The target was arsenate reductase from Flavobacteriaceae.

Target sequence: MSSIATNQNETILYYNSNTSLGKQTLPYLEASDRKIRTIDISKTNVTGTQWASLANKLNIFIKDLVNKEHPDFKKNYKDSTNLSEDDWIKILNANPETLKSPILIVGKKYYLIDTPSKVAPLLKTEGEDIDAQNPN

Starting antibody Fv, numbered sequentially along each chain: VH: EVQLVQSGAEVKKPGASVKVSCKASGYSSSVLGAHWVRQAPGQGLEWIGGISVVFGIAKYRRKFQGRVTMTADTSTSTVYMELSSLRSEDTAVYYCTRKQLNDGRFVPRYWGQGTLVTVSS VL: DVQVTQSPSSLSASVGDRVTITCRSSQSLDDSDGYSALSWYLHKPGKAPQLLIYGASNRASGVPDRFSGSGSGTDFTLTISSLQPEDFATYYCLQTYGSPWTFGQGTKVEIK

Predicted complex (target, then binder):
């Protein structure tokens, strides 16, 4: 990923702070002692090159990042057909709430986060994740 | 903003244990993790350890390993630090802290008022 | 473990003075996009530590402009451009690049 810099110990989360899944995922990152960077797409513009790179690394199409059942998508685009890659990028940037899942980058690996609790095992290392017998 | 309120001062004898609480309130008061820091008289600030409730993990500075236990109760938004086998050197003010998100980075920002633990015969 | 060393241990100053405190880390605190995991705190007896600077150079919300931070990598500086009566306190740098977190030993700023 030439447009997204990450070393082995760094973790990046692309999320939307206005969505339920984004709000539920963020606390998992606060709790980690890894070096965390978060990119709130409701406040920060993601370039078309960055969207294309994310989709490519996830081995999906950009259209697969969009929640087509979202009211903001349906309002303006439910009858749209034959949309180009650039069209999908424009939809995401104009309607950031339509991002289906947060995107987590751990080192060089890319993950769609469809369930917030899936973050925990992705951030563990064996040496750092030794269970301290926390009674909670 | 988050407010952290700690339990009151304690006086203990050598060999006893102490359990300090830190209750979060306000915006984002759900407890998912906290860190503990102390300051002994005439000394600087010293990190003791941290707990991540979400991961079921606590990490402690090596000198406290085996004497400290950190736990949490999410239903009351409270974290606890218990220090056992107390020595006079453990006399200190104990602080809890939580991180705040600042420009995409988590930084220790919220601090409890401190709890004085005095260990004396 | 990452060590941080703070200098000086104490200093005496008058209201209006420019004060400079340094913090040196045993290894770089920078991540791959240039953020430095180095913070500065003000601490008074009987009060909670107060965050002044994060990311080496960013003032926390509500912190007066007379406080500034600079540096990257291993060398960091806190500057108070014109010392005020409320600034007589002990100042700490903190690295959160990794566990364990480590504080500098503190710099006590005393009235001359």
């Amino acid at each position: 990923m030439s447009s997204i810099a990450t070393n082995q110990n760094e973790t990046i989360l692309y999320y939307n702070s206005n969505t339920s899944l984004g709000k539920q995922t963020l606390p998992y990152l606060e709790a980690s002692d890894r070096k965390i960077r978060t990119i709130d797409i409701s406040k920060t513009n993601v370039t078309g090159t960055q969207w294309a790179s994310l989709a490519n690394k996830l081995n999906i199409f950009i259209k697969d990042l969009v929640n087509k059942e979202h009211p903001d998508f349906k309002k303006n685009y439910k009858d749209s057909t034959n949309l180009s890659e650039d069209d999908w990028i424009k939809i995401l940037n104009a309607n950031p709430e339509t991002l289906k899942s947060p995107i987590l980058i751990v080192g060089k690996k890319y993950y769609l986060i469809d369930t917030p609790s899936k973050v925990a095992p992705l951030l563990k290392t064996e040496g750092e994740d030794i269970d301290a017998q926390n009674p909670n | 903003e988050v407010q952290l309120v700690q339990s009151g001062a304690e006086v203990k004898k050598p060999g006893a244990s102490v359990k300090v609480s830190c209750k979060a309130s306000g915006y984002s008061s759900s407890v998912l993790g906290a860190h503990w820091v102390r300051q002994a008289p005439g000394q600087g600030l010293e990190w003791i350890g941290g707990i991540s409730v979400v991961f079921g993990i606590a990490k402690y500075r090596r000198k406290f390993q085996g004497r400290v236990t950190m736990t949490a109760d999410t239903s009351t938004s409270t974290v606890y630090m218990e220090l056992s086998s107390l020595r006079s050197e453990d006399t200190a003010v104990y602080y809890c802290t939580r991180k705040q998100l600042n420009d995409g980075r988590f930084v220790p920002r919220y601090w409890g008022q401190g709890t004085l633990v005095t260990v004396s015969s | 473990d990452v060590q941080v060393t703070q200098s000086p241990s104490s200093l005496s100053a008058s209201v209006g003075d420019r004060v400079t405190i340094t913090c040196r880390s045993s290894q770089s605190l920078d991540d791959s996009d240039g953020y430095s995991a180095l913070s500065w705190y003000l601490h008074k007896p009987g009060k909670a530590p107060q965050l002044l600077i994060y990311g080496a150079s960013n003032r926390a919300s509500g912190v007066p402009d007379r406080f500034s931070g600079s540096g990257s990598g291993t060398d960091f500086t806190l500057t108070i451009s014109s010392l005020q009566p409320e600034d007589f306190a002990t100042y700490y740098c903190l690295q959160t690049y990794g566990s364990p977190w480590t504080f500098g030993q503190g710099t006590k700023v005393e009235i001359k």

All structures and effects described here were predicted by computation, and none was tested experimentally.

## Round 1

Heavy G104T was a large predicted loss for binding. In the starting design, which served as the first template, Gly104 of CDR-H3 formed a backbone-to-backbone hydrogen bond with target Thr38. The variant could not be placed reliably on the target. Such a close approach of backbones may require glycine's small size or conformational freedom.

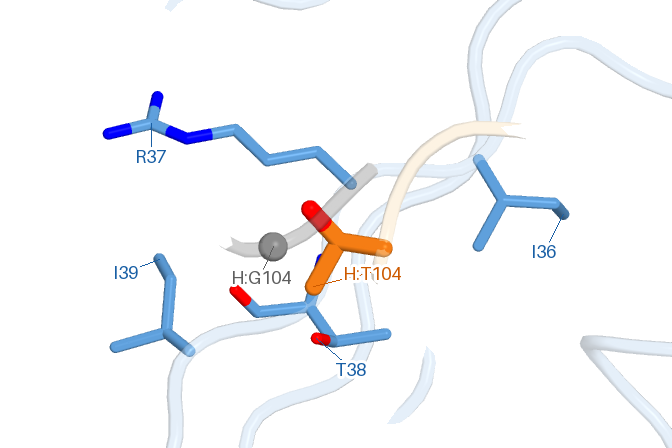
Heavy G104T overlaid on the template pose near target Arg37 and Thr38, with the old residue in gray, the new in orange and target residues in blue. These views use one predicted model apiece and draw its polar contacts as dashes; the text goes by what most predictions agree on, which may be fewer bonds.

## Round 2

The computed binding call for heavy F106I was a large loss. Phe106 of CDR-H3 had rested against target Leu26, Leu29, Glu30 and Ile36, and no dependable binding geometry emerged with isoleucine. Although hydrophobic, the shorter, branched side chain probably could not cover this largely nonpolar patch as the ring had.

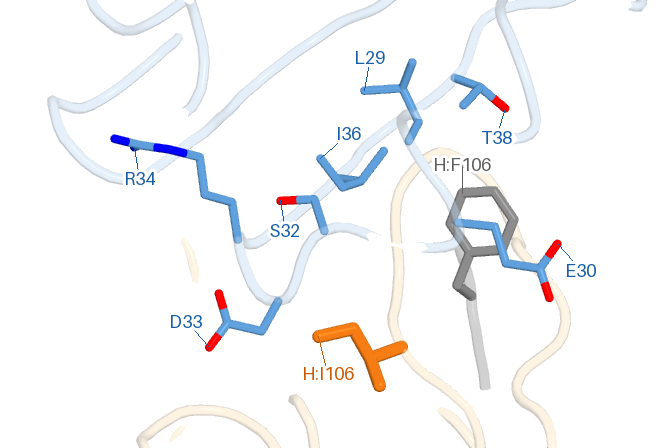
Heavy F106I overlaid on the template pose near target Leu29, Glu30 and Ile36.

## Round 3

The binder was modified through heavy G104S and light D33L, and its predicted affinity fell sharply. In the template, heavy Gly104 bonded to the backbone of target Thr38, while light Asp33 formed a salt bridge with target Arg37. The variant's placement was uncertain. Adding a side chain at the glycine or removing the negative charge could each have been responsible.

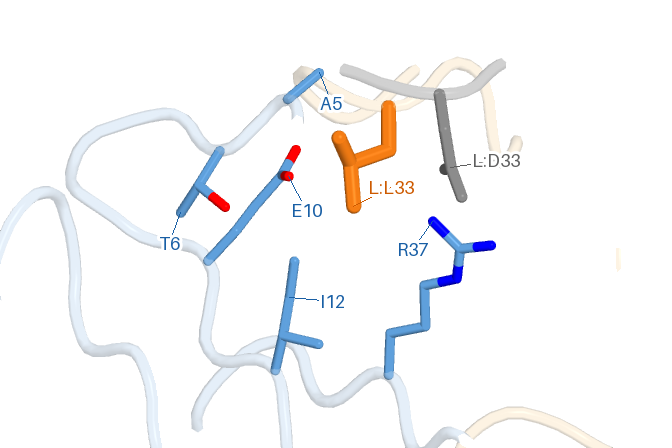
Light D33L overlaid on the template pose near target Glu10, Ile12 and Arg37.

## Round 4

Light A37Y was predicted to favor complex formation. Ala37 of CDR-L1 had made no consistent contact, whereas tyrosine reached target Lys35 and the binder shifted its position. An aromatic ring can lie along the hydrocarbon stem of a lysine, which plausibly explained the gain. This variant became the template.

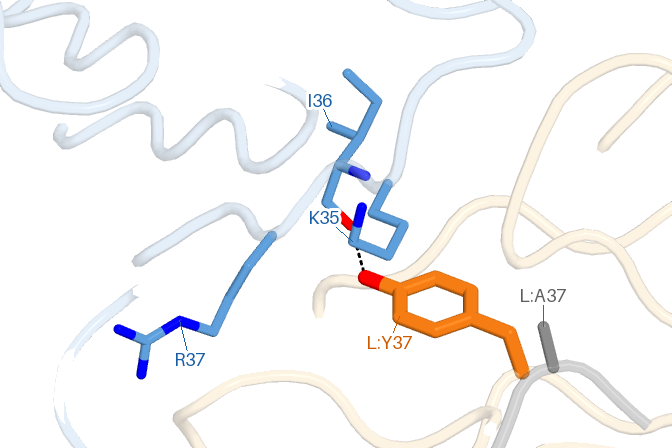
Light A37Y with target Lys35, Ile36 and Arg37.

## Round 5

With heavy R98G and light S32I made, recognition of the target was expected to deteriorate severely. Heavy Arg98 had formed a salt bridge with target Glu30, and light Ser32 had hydrogen-bonded to target Glu10 through both backbone and side chain. No reliable complex was obtained. Each edit removed a side chain suited to a target carboxylate, but their effects could not be separated.

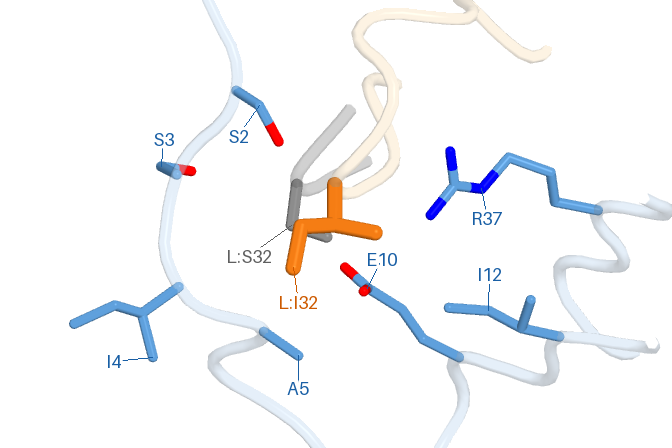
Light S32I overlaid on the template pose near target Ala5, Glu10 and Ile12.

## Round 6

Heavy R105K with light Y37G was a large predicted loss for binding. Heavy Lys105 still touched target Arg37, without the close approach of like charges seen with arginine. Light Gly37 gave up the tyrosine's contact with target Lys35, and the shifted pose brought heavy Phe55 against target Ala31. Loss of the tyrosine seemed the likelier cause, although neither edit was tried alone.

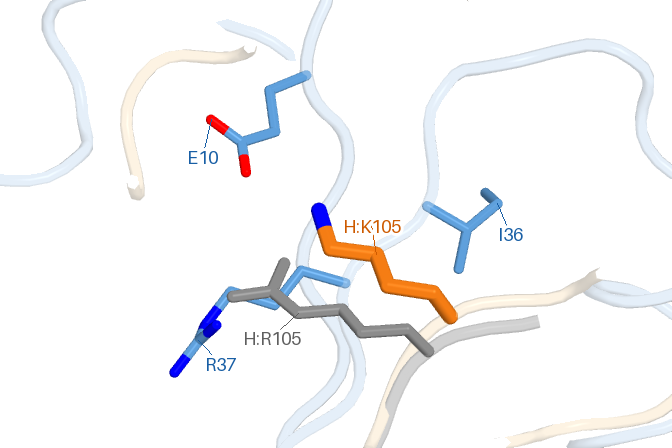
Heavy R105K with target Glu10, Ile36 and Arg37.

## Round 7

The computed binding call for light S32F with light Y37D was essentially no change. Light Phe32 exchanged hydrogen bonds to target Glu10 for packing against target Glu10, Ile12, Lys35 and Arg37. Light Asp37 replaced the ring contact at target Lys35 with a salt bridge.

As the binder moved, heavy Val31 met target Pro27 and Tyr28, and heavy Phe55 met target Ala31. Packing was lost between heavy Leu32 and target Pro27, and between light Asp33 and target Arg37. These exchanges may have roughly cancelled, and the template was retained.

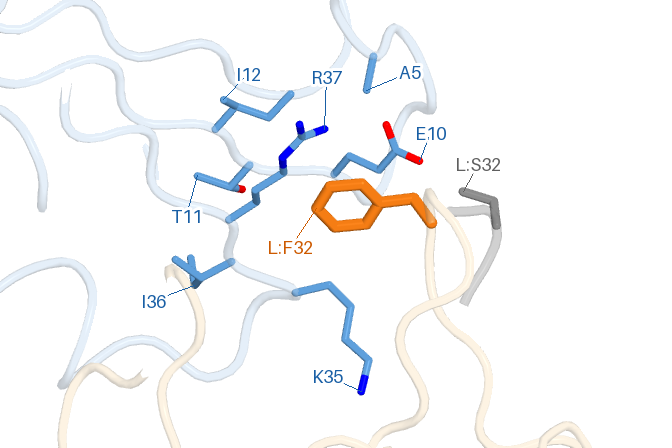
Light S32F near target Glu10, Ile12, Lys35 and Arg37, with the template overlaid on the new pose.

## Round 8

The binder was modified through heavy K99W and light D33W, and its modelled affinity fell steeply. Heavy Trp99 still touched target Glu30 but lacked the lysine's hydrogen bonds to the backbone of target Glu30 and Ser32. In the altered pose, light Trp33 lay against target Glu10, Ile12 and Arg37, and the salt bridge to that arginine was gone. Added bulk apparently did not compensate for the lost polar interactions.

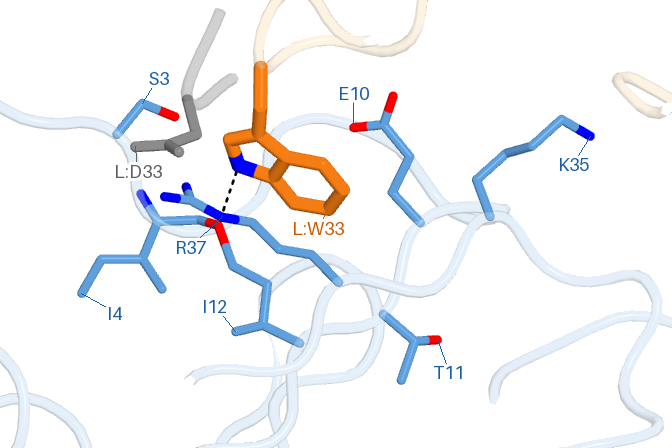
Light D33W with target Glu10, Ile12 and Arg37.

## Round 9

Heavy V53P with light G98S was predicted to favor complex formation. Neither position made a persistent target contact before or after editing. The binder resettled, with heavy Val31 replacing heavy Leu32 against target Pro27 and heavy Phe55 gaining contact with target Ala31. The contacts did not clearly explain the gain, although both edits could have restricted loop flexibility. Both entered the template.

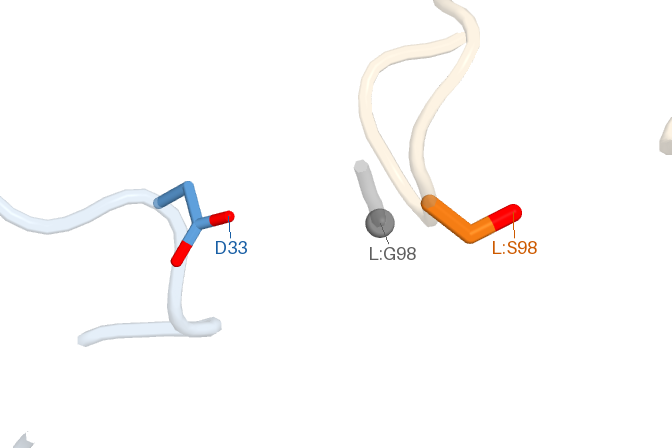
Light G98S with target Asp33.

## Round 10

With heavy P53V and heavy F55Y made, recognition of the target was expected to improve. Heavy Phe55 of CDR-H2 had touched target Tyr28, Ala31, Ser32, Ala120 and Leu123. Tyrosine hydrogen-bonded to the backbone of target Tyr28 and kept the rest of that packing. The restored heavy Val53 made no lasting contact.

Elsewhere, heavy Leu32 took back target Pro27 from heavy Val31, and heavy Leu101 reached target Thr38. The added hydroxyl was a plausible source of the gain, but its effect was not isolated from the reversion. This variant became the template.

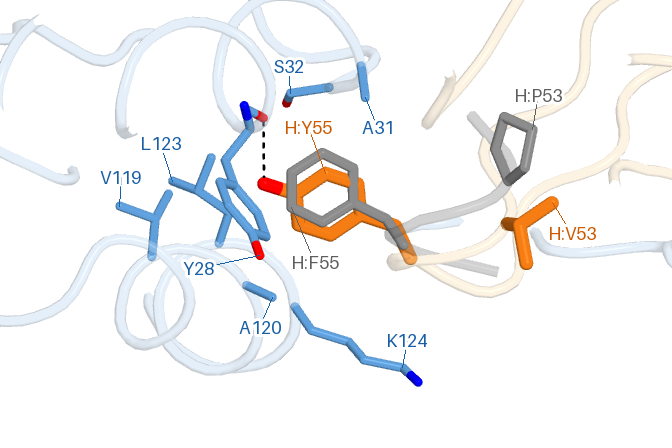
Heavy F55Y and P53V with target Tyr28, Ala31, Ser32, Ala120 and Leu123.

## Round 11

Light Y37K was a large predicted loss for binding. Light Tyr37 had lain against target Lys35, and the variant had no well-defined placement. Lysine probably brought repulsion as well as removing the ring, consistent with the tolerance of aspartate here, alongside light S32F, in round 7.

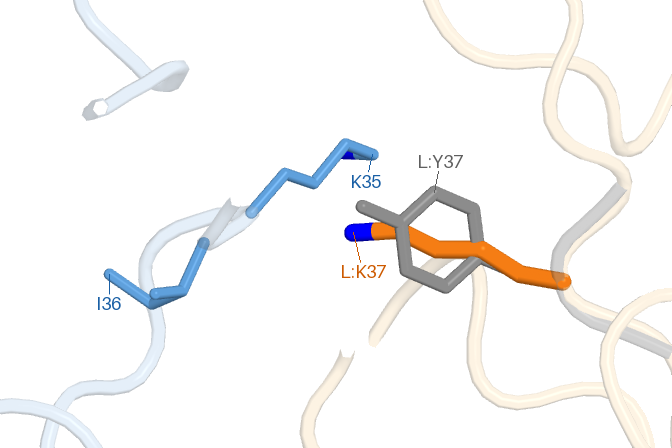
Light Y37K overlaid on the template pose near target Lys35 and Ile36.

## Round 12

The computed binding call for heavy K59N with heavy F106I was a large loss. Heavy Lys59 had formed a salt bridge with target Asp33, while heavy Phe106 covered target Leu29, Glu30 and Ile36. The new complex could not be modelled reliably. F106I alone had been very unfavorable in round 2 and may have sufficed here, leaving the cost of K59N unknown.

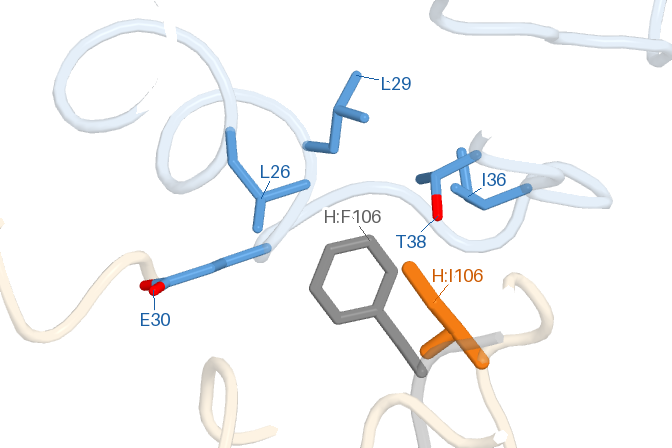
Heavy F106I with target Leu26, Leu29, Glu30 and Ile36.

## Round 13

The binder was modified through heavy Y55L and heavy G104P, and its predicted affinity dropped greatly. The original residues had hydrogen-bonded to the target backbone at Tyr28 and Thr38, respectively, and the variant's orientation was unresolved. Leucine lacks the ring and hydroxyl of tyrosine, while proline constrains the backbone and has no amide hydrogen, so either edit could have contributed.

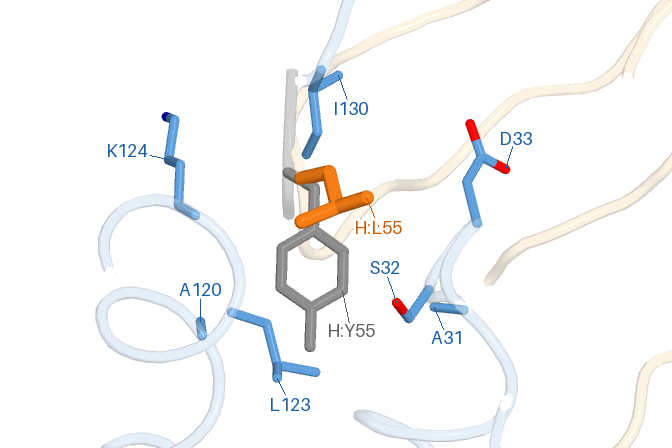
Heavy Y55L overlaid on the template pose near target Ala31, Ser32, Ala120 and Leu123.

## Round 14

Heavy G104H with heavy F106M was predicted to strongly disfavor complex formation. The glycine had bonded to target Thr38 and the phenylalanine had covered target Leu29, Glu30 and Ile36. No trustworthy arrangement was found for their replacements. Histidine may have disturbed the backbone pairing, so this round could not show whether methionine alone would be tolerated.

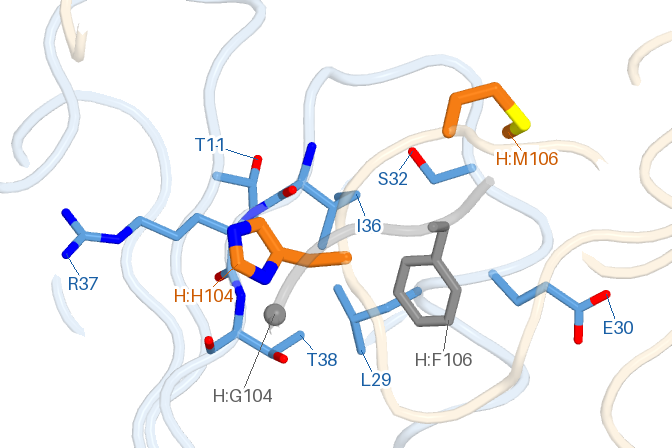
Heavy G104H and F106M overlaid on the template pose near target Leu29, Glu30, Ile36 and Thr38.

## Round 15

With heavy L101I made, recognition of the target was expected to deteriorate severely. Leu101 of CDR-H3 had fitted against target Leu26 and Thr38, and the variant could not be positioned with confidence. The two side chains are isomers, which suggested that branching closer to the backbone spoiled either the local fit or the shape of the loop.

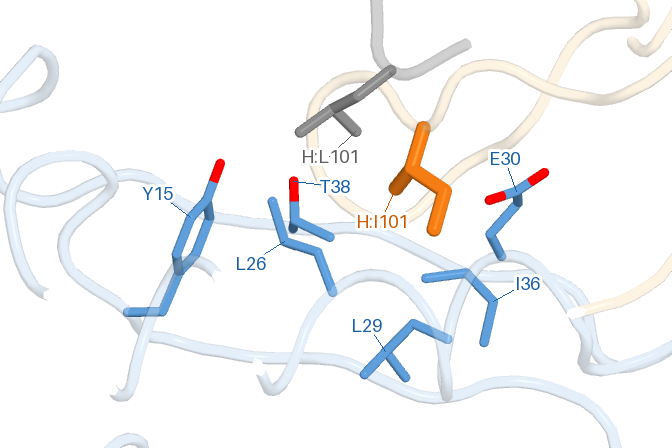
Heavy L101I overlaid on the template pose near target Tyr15, Leu26 and Thr38.

## Round 16

Heavy I57T with heavy K59Y was a large predicted loss for binding. Heavy position 57 had no stable target contact with either residue. Heavy Tyr59 touched target Asp33 in a shifted pose but could not reproduce the lysine's salt bridge. Loss of that charge pair was the simplest explanation, although an indirect effect of I57T remained possible.

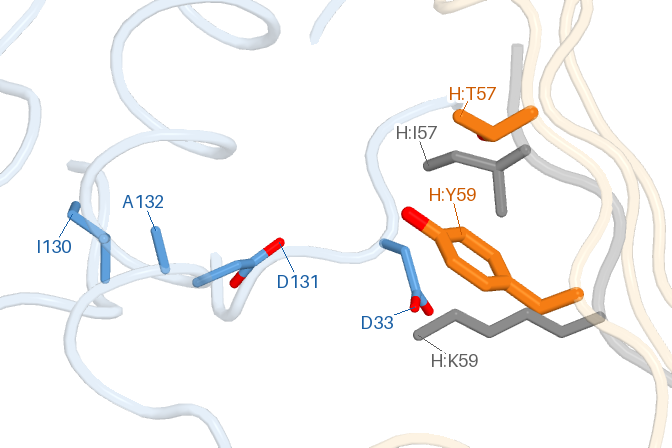
Heavy K59Y and I57T with target Asp33, Ile130, Asp131 and Ala132.

## Resulting design and target preferences

The best design was the round 10 template, which was predicted to bind far better than the start. It carried heavy F55Y, light A37Y and light G98S.

Final sequence: VH: EVQLVQSGAEVKKPGASVKVSCKASGYSSSVLGAHWVRQAPGQGLEWIGGISVVYGIAKYRRKFQGRVTMTADTSTSTVYMELSSLRSEDTAVYYCTRKQLNDGRFVPRYWGQGTLVTVSS VL: DVQVTQSPSSLSASVGDRVTITCRSSQSLDDSDGYSYLSWYLHKPGKAPQLLIYGASNRASGVPDRFSGSGSGTDFTLTISSLQPEDFATYYCLQTYSSPWTFGQGTKVEIK

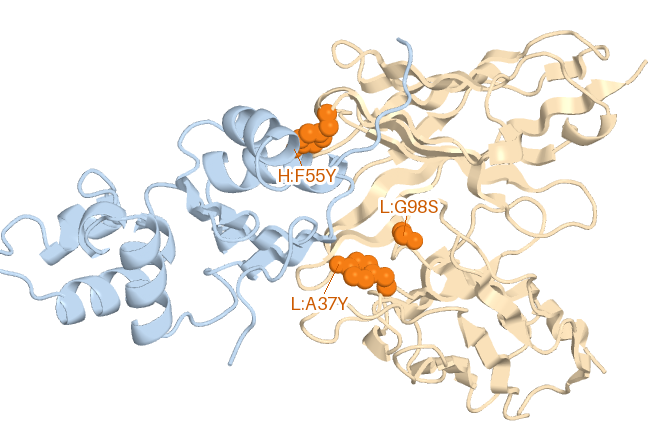
The whole final complex, with the target in pale blue, the binder in pale orange and side chains differing from the start as orange spheres.

The predictions favored a closely fitted CDR-H3 against target Leu26, Leu29 and Glu30 in a helix and target Ile36 and Thr38 in a strand. This meant leucine at heavy 101, glycine at heavy 104 and phenylalanine at heavy 106, where single edits to beta-branched residues were each very costly. At heavy 55, the best design used tyrosine to combine ring packing with a bond to the backbone of target Tyr28.

Around this core, the favored designs kept complementary charges: heavy Arg98 with target Glu30, heavy Lys59 with target Asp33, and light Asp33 with target Arg37. They also kept heavy Lys99 as a donor to the target backbone, although all of these positions were edited only in combination with others. Target Lys35 was best served by tyrosine at light 37, with aspartate comparable when light Ser32 also became phenylalanine. The predictions argued against a positive charge at light 37, any side chain at heavy 104, and trading the salt bridges for hydrophobic bulk.